Student: How does an antibody grip a site on the oxalurate catabolism protein HpxZ where a helix exposes small, greasy side chains beside glutamates, and the neighboring loops offer backbone groups and positive charges?

The target sequence is: MLPDDVNQADVLADVTAAFYRYEKALTGNDVAVLDELFWHDEKTVRYGAGENLYGIEEIRAFRLARPSAGLDRALRNTVITTYGHDMAVASTEFTRTGSTKIGRQMQTWVKMPEGWRIVAAHVSLMSE

The starting Fv is: VH: QVQLQQSGPRLVRPSQTLSLTCAISGDASPGGILAYSWIRQSPSRGLEWLGRTLPLKRPLNDYAVSVKSRITVNPDTSRNQFTLQLNSVTPEDTALYYCARIDFLWVGNEYVERIYWGQGTLVTVSS VL: QSALTQPASVSGSPGQSITISCTGTSSDVDILNVVNWYQQHPDKAPKVLLYENSKRPSGVSSRFSGSKSGNTASLTISGLQAEDQADYHCSSLIDDNEYVFGGGTKLTVL

Here is the predicted structure of the unmutated complex.
Amino acid sequence: MLPDDVNQADVLADVTAAFYRYEKALTGNDVAVLDELFWHDEKTVRYGAGENLYGIEEIRAFRLARPSAGLDRALRNTVITTYGHDMAVASTEFTRTGSTKIGRQMQTWVKMPEGWRIVAAHVSLMSE
Amino acid sequence: QVQLQQSGPRLVRPSQTLSLTCAISGDASPGGILAYSWIRQSPSRGLEWLGRTLPLKRPLNDYAVSVKSRITVNPDTSRNQFTLQLNSVTPEDTALYYCARIDFLWVGNEYVERIYWGQGTLVTVSS
Amino acid sequence: QSALTQPASVSGSPGQSITISCTGTSSDVDILNVVNWYQQHPDKAPKVLLYENSKRPSGVSSRFSGSKSGNTASLTISGLQAEDQADYHCSSLIDDNEYVFGGGTKLTVL
Repeated sequence: MLPDDVNQADVLADVTAAFYRYEKALTGNDVAVLDELFWHDEKTVRYGAGENLYGIEEIRAFRLARPSAGLDRALRNTVITTYGHDMAVASTEFTRTGSTKIGRQMQTWVKMPEGWRIVAAHVSLMSE
Repeated sequence: QVQLQQSGPRLVRPSQTLSLTCAISGDASPGGILAYSWIRQSPSRGLEWLGRTLPLKRPLNDYAVSVKSRITVNPDTSRNQFTLQLNSVTPEDTALYYCARIDFLWVGNEYVERIYWGQGTLVTVSS
Repeated sequence: QSALTQPASVSGSPGQSITISCTGTSSDVDILNVVNWYQQHPDKAPKVLLYENSKRPSGVSSRFSGSKSGNTASLTISGLQAEDQADYHCSSLIDDNEYVFGGGTKLTVL
């Protein structure tokens, strides 16, 4: 990969829009958009703070069984980097009102025929 | 109509394993995702959620911290039942134990929950 | 981790409104999430009144409503009736992915 292929402006703009579309869906509990933006494949992986989910079936089932309704959060130190035209990594820290823990989220995005999709995600919590 | 029928011993000795079974009957198809849970109730601690399983090909389990080292919830979808195992019991595990099935359904564009409870099994842990 | 605190008892007269609180304990407690409310009559299993903070299952009277603000959730029963005399329990998902119940509240209808 050539250095000029990193953070091409139009690619970065597209992934940034997808990232914040996911964030809006998460804080608004828009389950349809949350499900849309995860890649619908058995190879998709999500490691949550307390669970490991392998494939879209497990991710979808867990999300329905533990909805995130009413979770306000604020992002900070968001870093989005694109690699060529079809891959990106989005990383952020987050805090929830009233929580003393700092969340960390990393997502791998890939441009699929249906659009940009999360193919891997990791969330962890740490004490401040 | 979905019904949950519990079975298992009513008396267990300290240090042994408490095993309970919850059998599900009825022709209801959930059409969605379901979870199996165990809850107990005692006068000293009230209601306690113990754990749940989502009975996928690889079951997804979540257990209360207070019992996490001692508990297993096992689905048995071929027999339409699920079980609780609680190891190394003490008299503090004496409680009324309930099983529950939770159906997570899409109705139109809205997500709803339906919860079915077993009848309760009073388990005494005593010498 | 932190328990949920409910008042041990509340009372009201028929036709009145009453509110039962459910509060996370400690200055370090994260905010409540996925709050459920249960009604339990003597010798019966709990019955869900509200789930996901304020959603009402089919068949539950609109006299029961719920709200949540920060570290406190509330169940409000309007138009109090004699059959509302029961124990009421809250549960919540707390910040480290634990589901916990409150200690329960006995409602007496005077």

Tutor: It has to cover nonpolar surface while finding partners for the polar groups it buries. Read every effect on binding here as a prediction, drawn from structures that are themselves modeled. Numbering is sequential along each chain; antibody residues carry VH or VL, and all others belong to the target.

Student: Rate VH p.Ile33Trp: is it predicted to help, hurt, or be neutral?

Tutor: It is predicted to hurt. In CDR-H1, isoleucine rests against Ala61 and Leu64 on the target helix. Tryptophan keeps Leu64 but trades Ala61 for Arg60, suggesting that its broad ring fits this patch less well. The starting design remains the running best.

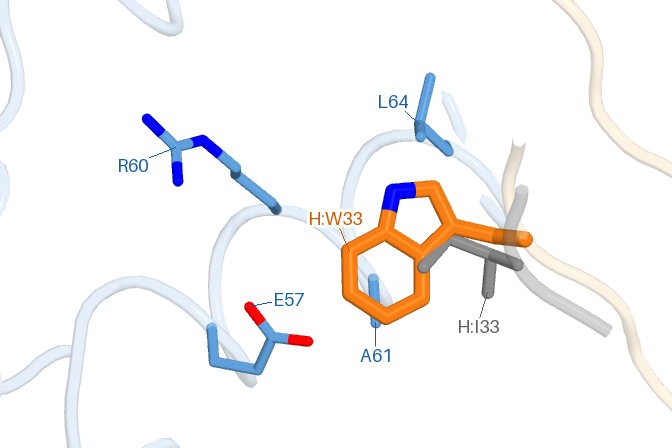
VH p.Ile33Trp near Arg60, Ala61 and Leu64, with the old side chain gray, the new one orange and target residues blue. Each close-up shows one of several predicted models, with close polar atoms joined by dashes; the text goes by what most predictions agree on, which may be fewer bonds.

Student: Is the VL p.Ile31Val variant predicted to improve on the running best?

Tutor: No, roughly equal. This CDR-L1 isoleucine only grazes Thr97 and Gly98. Valine settles against Gly98, and VL Asp95 gains a salt bridge to Lys101, without a clear net benefit. Isoleucine stays.

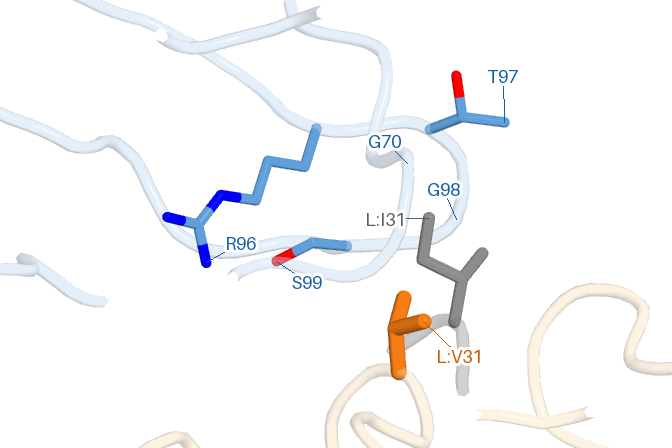
VL p.Ile31Val beside target Thr97, Gly98 and Ser99.

Student: Describe the predicted binding consequence of VH p.Tyr111Arg.

Tutor: Improvement. The CDR-H3 tyrosine lies against Leu64 and hydrogen-bonds to its backbone. Arginine does the same, adds a hydrogen bond to the Arg66 backbone, and lies along Arg66 and Pro67. Its flexible, donor-rich side chain plausibly suits the carbonyls exposed where the helix ends.

Elsewhere, VL Asp96 gains a salt bridge to Arg66, and the like charges of VH Arg52 and target Arg66 are no longer close, though VH Leu54 loses Ala61 and VH Leu60 loses Glu58. This variant becomes the running best.

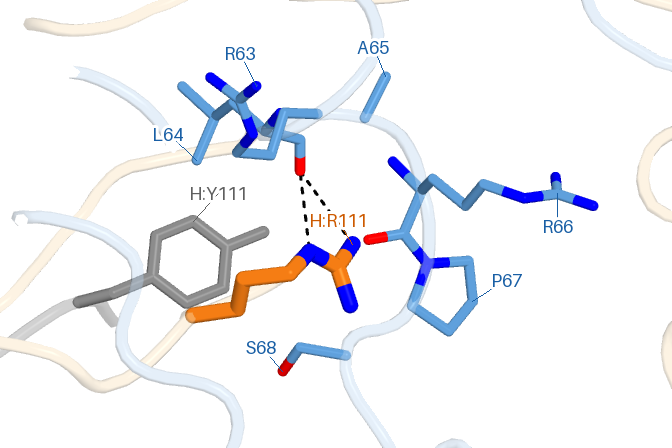
VH p.Tyr111Arg with target Leu64, Ala65, Arg66 and Pro67.

Student: Does VH p.Arg52Trp together with VH p.Phe104Val reduce predicted affinity?

Tutor: No, it leaves it about as is. In CDR-H2, tryptophan replaces arginine's hydrogen bond to the Ala65 backbone with packing against that residue. In CDR-H3, valine scarcely reaches Leu64 and Ala65, which phenylalanine covers. Among other adjustments, VH Trp106 takes over hydrogen bonding to the Leu64 backbone from VH Arg111. Gains may offset losses, but the substitutions cannot be judged separately, and neither is kept.

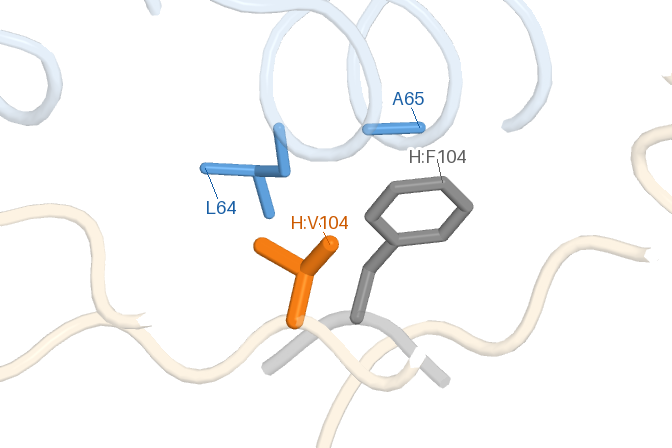
VH p.Phe104Val beside target Leu64 and Ala65.

Student: How would you describe the modeled impact of VH p.Trp106Leu on binding?

Tutor: Negligible, most likely. This CDR-H3 tryptophan spans Val31, Arg63 and Leu64, whereas leucine meets only Leu64. A backbone hydrogen bond from VL Asp96 to Arg66 also goes. The large ring seems dispensable, but the running best is unchanged.

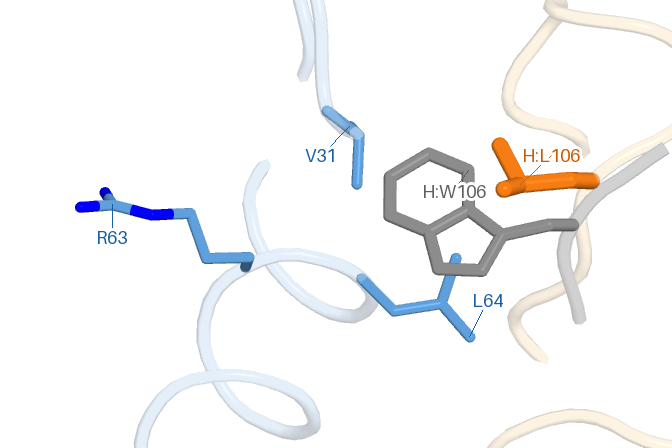
VH p.Trp106Leu with target Val31, Arg63 and Leu64.

Student: Rate VH p.Arg58Val: helps, hurts, or neutral?

Tutor: Hurts, by prediction. This CDR-H2 arginine forms a salt bridge with Glu58, hydrogen-bonds to the Asn52 backbone and leans on Tyr54. Valine, short and uncharged, merely brushes Glu58. Its neighbors rearrange, with the VH Lys57 backbone now bonding to Glu58, but apparently cannot replace arginine's reach and charge. Arginine stays.

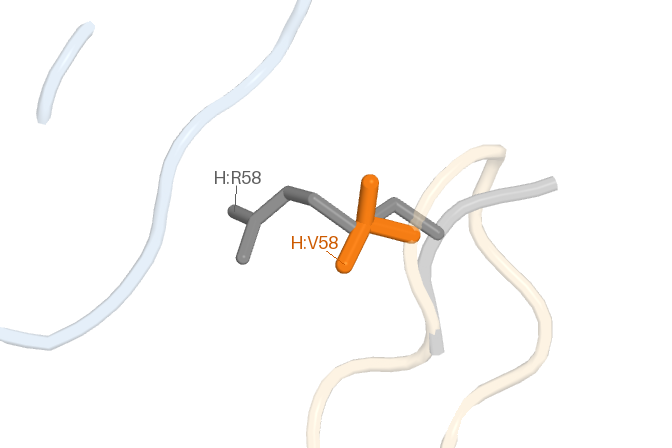
VH p.Arg58Val, with the old binder laid onto the new pose.

Student: Is the variant combining VH p.Leu54Ile and VH p.Trp106Leu predicted to beat the running best?

Tutor: Yes, an improvement. In CDR-H2, VH Leu54 sits against Ala65, while isoleucine only skims Ala61 and Ala65. VH Leu106 retains Val31 and Leu64 but gives up Arg63. Elsewhere, VH Leu60 regains Glu58 and VL Glu52 meets Ser68.

Since VH p.Trp106Leu alone is neutral, the gain presumably comes from the isoleucine or from the pairing; the local contacts do not explain it. Both substitutions are carried forward.

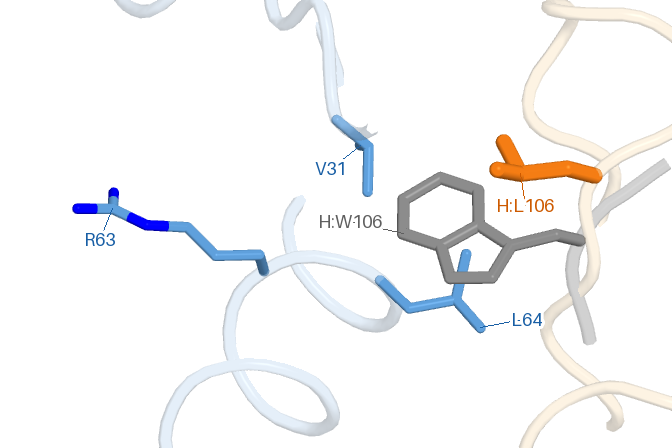
VH p.Trp106Leu in the paired variant, near target Val31, Arg63 and Leu64.

Student: What is the expected binding consequence of VH p.Phe104Ile?

Tutor: Decline. Both side chains contact Leu64 and Ala65, and VL Asp95 even gains a salt bridge to Lys101, so the contacts offer no clear cause. A flat ring may cover the helix better, although valine is tolerated here in the earlier variant with VH p.Arg52Trp, so any preference may depend on context. Phenylalanine stays.

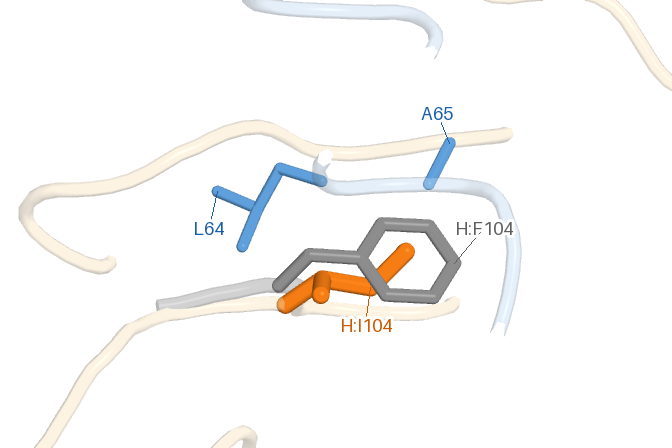
VH p.Phe104Ile beside target Leu64 and Ala65.

Student: Does VL p.Tyr99Phe reduce the computed affinity?

Tutor: No, it leaves it much the same. The CDR-L3 tyrosine hardly reaches Pro67, and phenylalanine has no lasting target contact, so the hydroxyl appears unimportant. Farther off, VH Arg111 lets go of Arg66, VL Leu93 meets it, and VL Glu52 swaps a hydrogen bond to the Ser68 backbone for one to Asn29. The substitution is not kept.

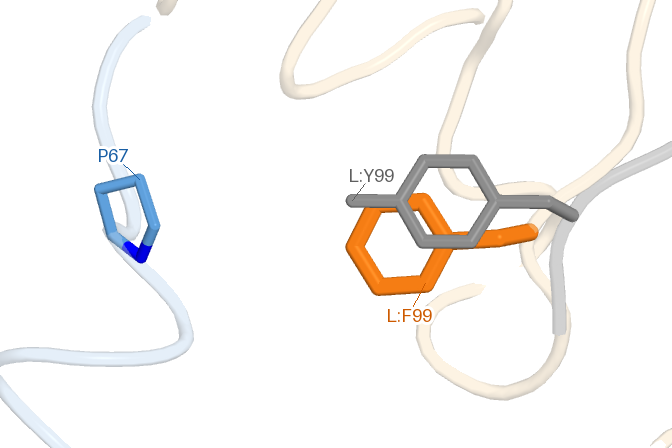
VL p.Tyr99Phe near target Pro67.

Student: What impact is VH p.Leu60Lys expected to have on binding?

Tutor: Negative, most likely. This CDR-H2 leucine nestles against Leu53 and Glu58. Lysine loses that packing and only glances off Glu51, forming no salt bridge despite the nearby glutamates. VL Asp30 also loses its hydrogen bond to Ser99. The spot seems to favor nonpolar bulk over complementary charge, and leucine stays.

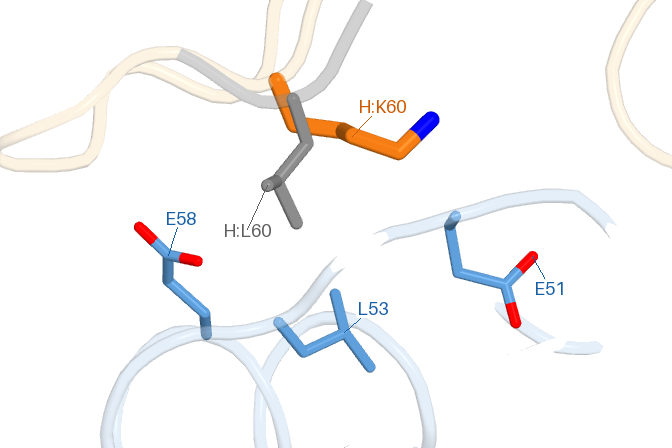
VH p.Leu60Lys with target Glu51, Leu53 and Glu58.

Student: How does VL p.Asp30Gly rate in the predictions: helpful, harmful, or neutral?

Tutor: Neutral. Glycine removes this CDR-L1 aspartate's hydrogen bond to Ser99 and makes no stable contact itself. The antibody shifts on the target, bringing VH Asn109 against Ala32 and VL Glu52 to Asn29, while VH Arg111 releases Arg66. The Ser99 bond looks expendable or compensated. The running best stands.

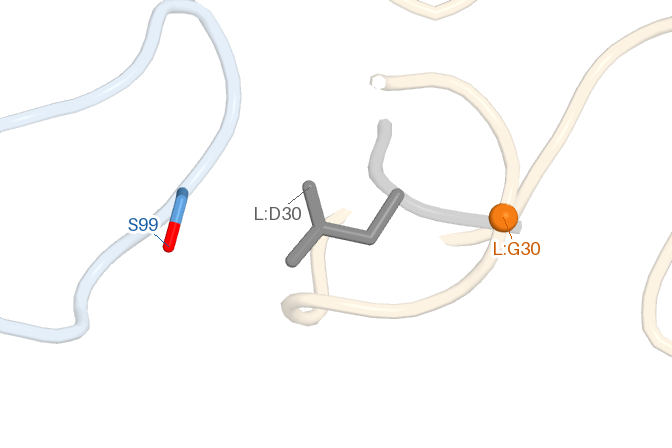
VL p.Asp30Gly beside target Ser99.

Student: Is VH p.Ile33Leu with VL p.Val29His predicted to be an improvement?

Tutor: No, roughly equal. Leucine keeps Ala61 and Leu64 but loses the Ala65 contact that isoleucine has in the running best. In CDR-L1, histidine gives up valine's contact with Gly98, while elsewhere VL Asp95 pairs with Lys101. Set beside the tryptophan result, this suggests that VH position 33 suits a medium aliphatic side chain, though leucine is not tested alone. Neither substitution is kept.

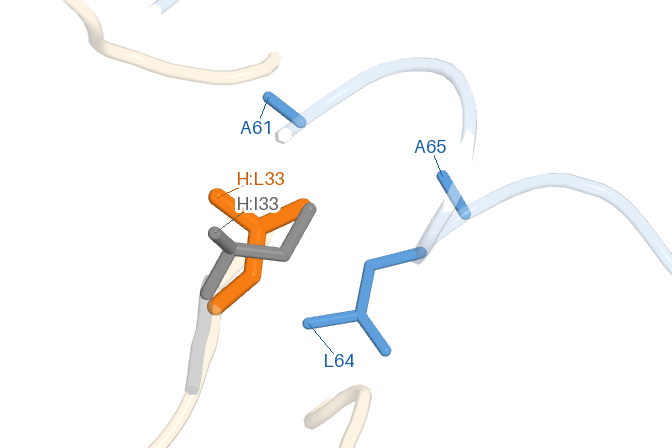
VH p.Ile33Leu with target Ala61, Leu64 and Ala65.

Student: Give me a verdict on the predicted binding consequence of VH p.Arg111Phe.

Tutor: Decline. In the running best, arginine hydrogen-bonds to the backbone of Leu64, Ala65 and Arg66, which a phenyl ring cannot do. Phenylalanine instead touches Asn29, Val31, Leu64 and Pro67. The pose moves, and despite some new CDR-L3 contacts, VH Leu106 loses Leu64 and VL Glu52 loses its bonds to Ser68. Arginine outranks both aromatic residues tried here, probably because it serves the exposed backbone better, and it stays.

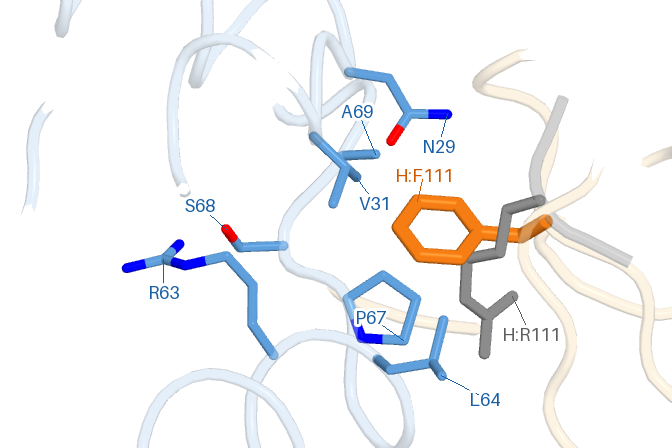
VH p.Arg111Phe among target Asn29, Val31, Leu64 and Pro67.

Student: Does VL p.Ile94Thr reduce the predicted affinity?

Tutor: No, it raises it. This CDR-L3 isoleucine has no persistent target contact, whereas threonine hydrogen-bonds to Arg66 through its own backbone. The benefit may therefore be indirect, through how the loop sits. VH Asn109 also gains hydrogen bonds to target Asp30 and the Ala32 backbone, while VH Arg111 loses Arg66 and VL Glu52 loses the Ser68 backbone. This variant becomes the running best.

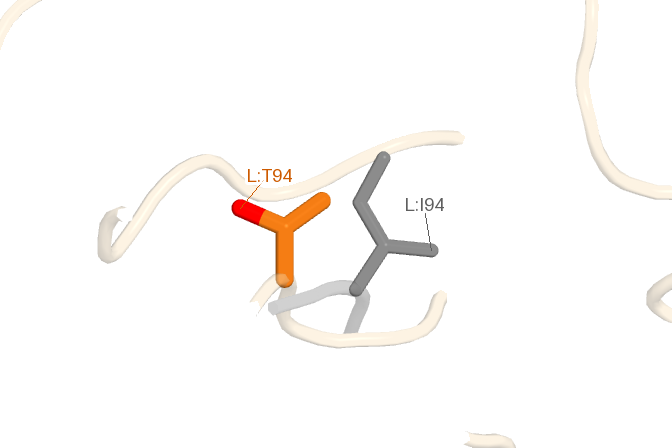
Close-up of VL p.Ile94Thr.

Student: Which design ranks highest overall?

Tutor: That one, which is predicted to bind far better than the start. It carries VH p.Leu54Ile, VH p.Trp106Leu, VH p.Tyr111Arg and VL p.Ile94Thr.

Its sequence is: VH: QVQLQQSGPRLVRPSQTLSLTCAISGDASPGGILAYSWIRQSPSRGLEWLGRTIPLKRPLNDYAVSVKSRITVNPDTSRNQFTLQLNSVTPEDTALYYCARIDFLLVGNERVERIYWGQGTLVTVSS VL: QSALTQPASVSGSPGQSITISCTGTSSDVDILNVVNWYQQHPDKAPKVLLYENSKRPSGVSSRFSGSKSGNTASLTISGLQAEDQADYHCSSLTDDNEYVFGGGTKLTVL

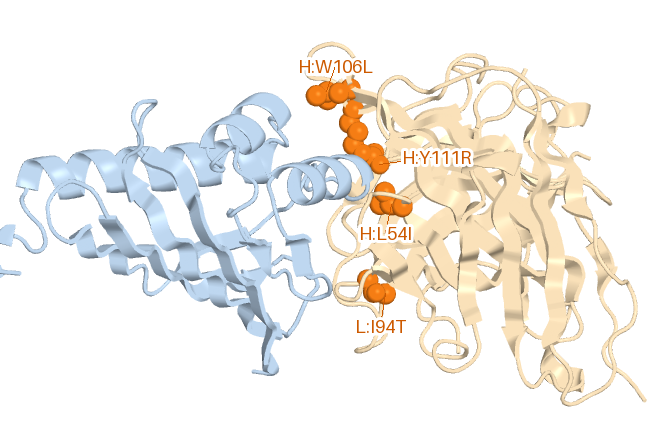
The whole final complex, with the target pale blue, the binder pale orange and side chains that differ from the start as orange spheres.

Student: So what does this target want from a binder?

Tutor: The predictions favor nonpolar cover flanked by arginines. Over Ala61, Leu64 and Ala65, they favor a medium aliphatic residue at VH 33 and phenylalanine at VH 104, with leucine sufficient at VH 106. VH Leu60 covers Leu53 and Phe62. On one flank, VH Arg58 pairs with Glu58; on the other, VH Arg111 bonds to backbone at the helix end.

They also favor VH Ile54 in combination with VH Leu106, and threonine at VL 94. VH Asn109, VL Asp95 and VL Asn97 add polar contacts in the final model, though no substitution tests them, while VL 30, 31 and 99 tolerate the changes tried.

The predictions disfavor tryptophan at VH 33, lysine at VH 60, isoleucine at VH 104, and trading either flanking arginine for a nonpolar side chain, even one that touches more target residues.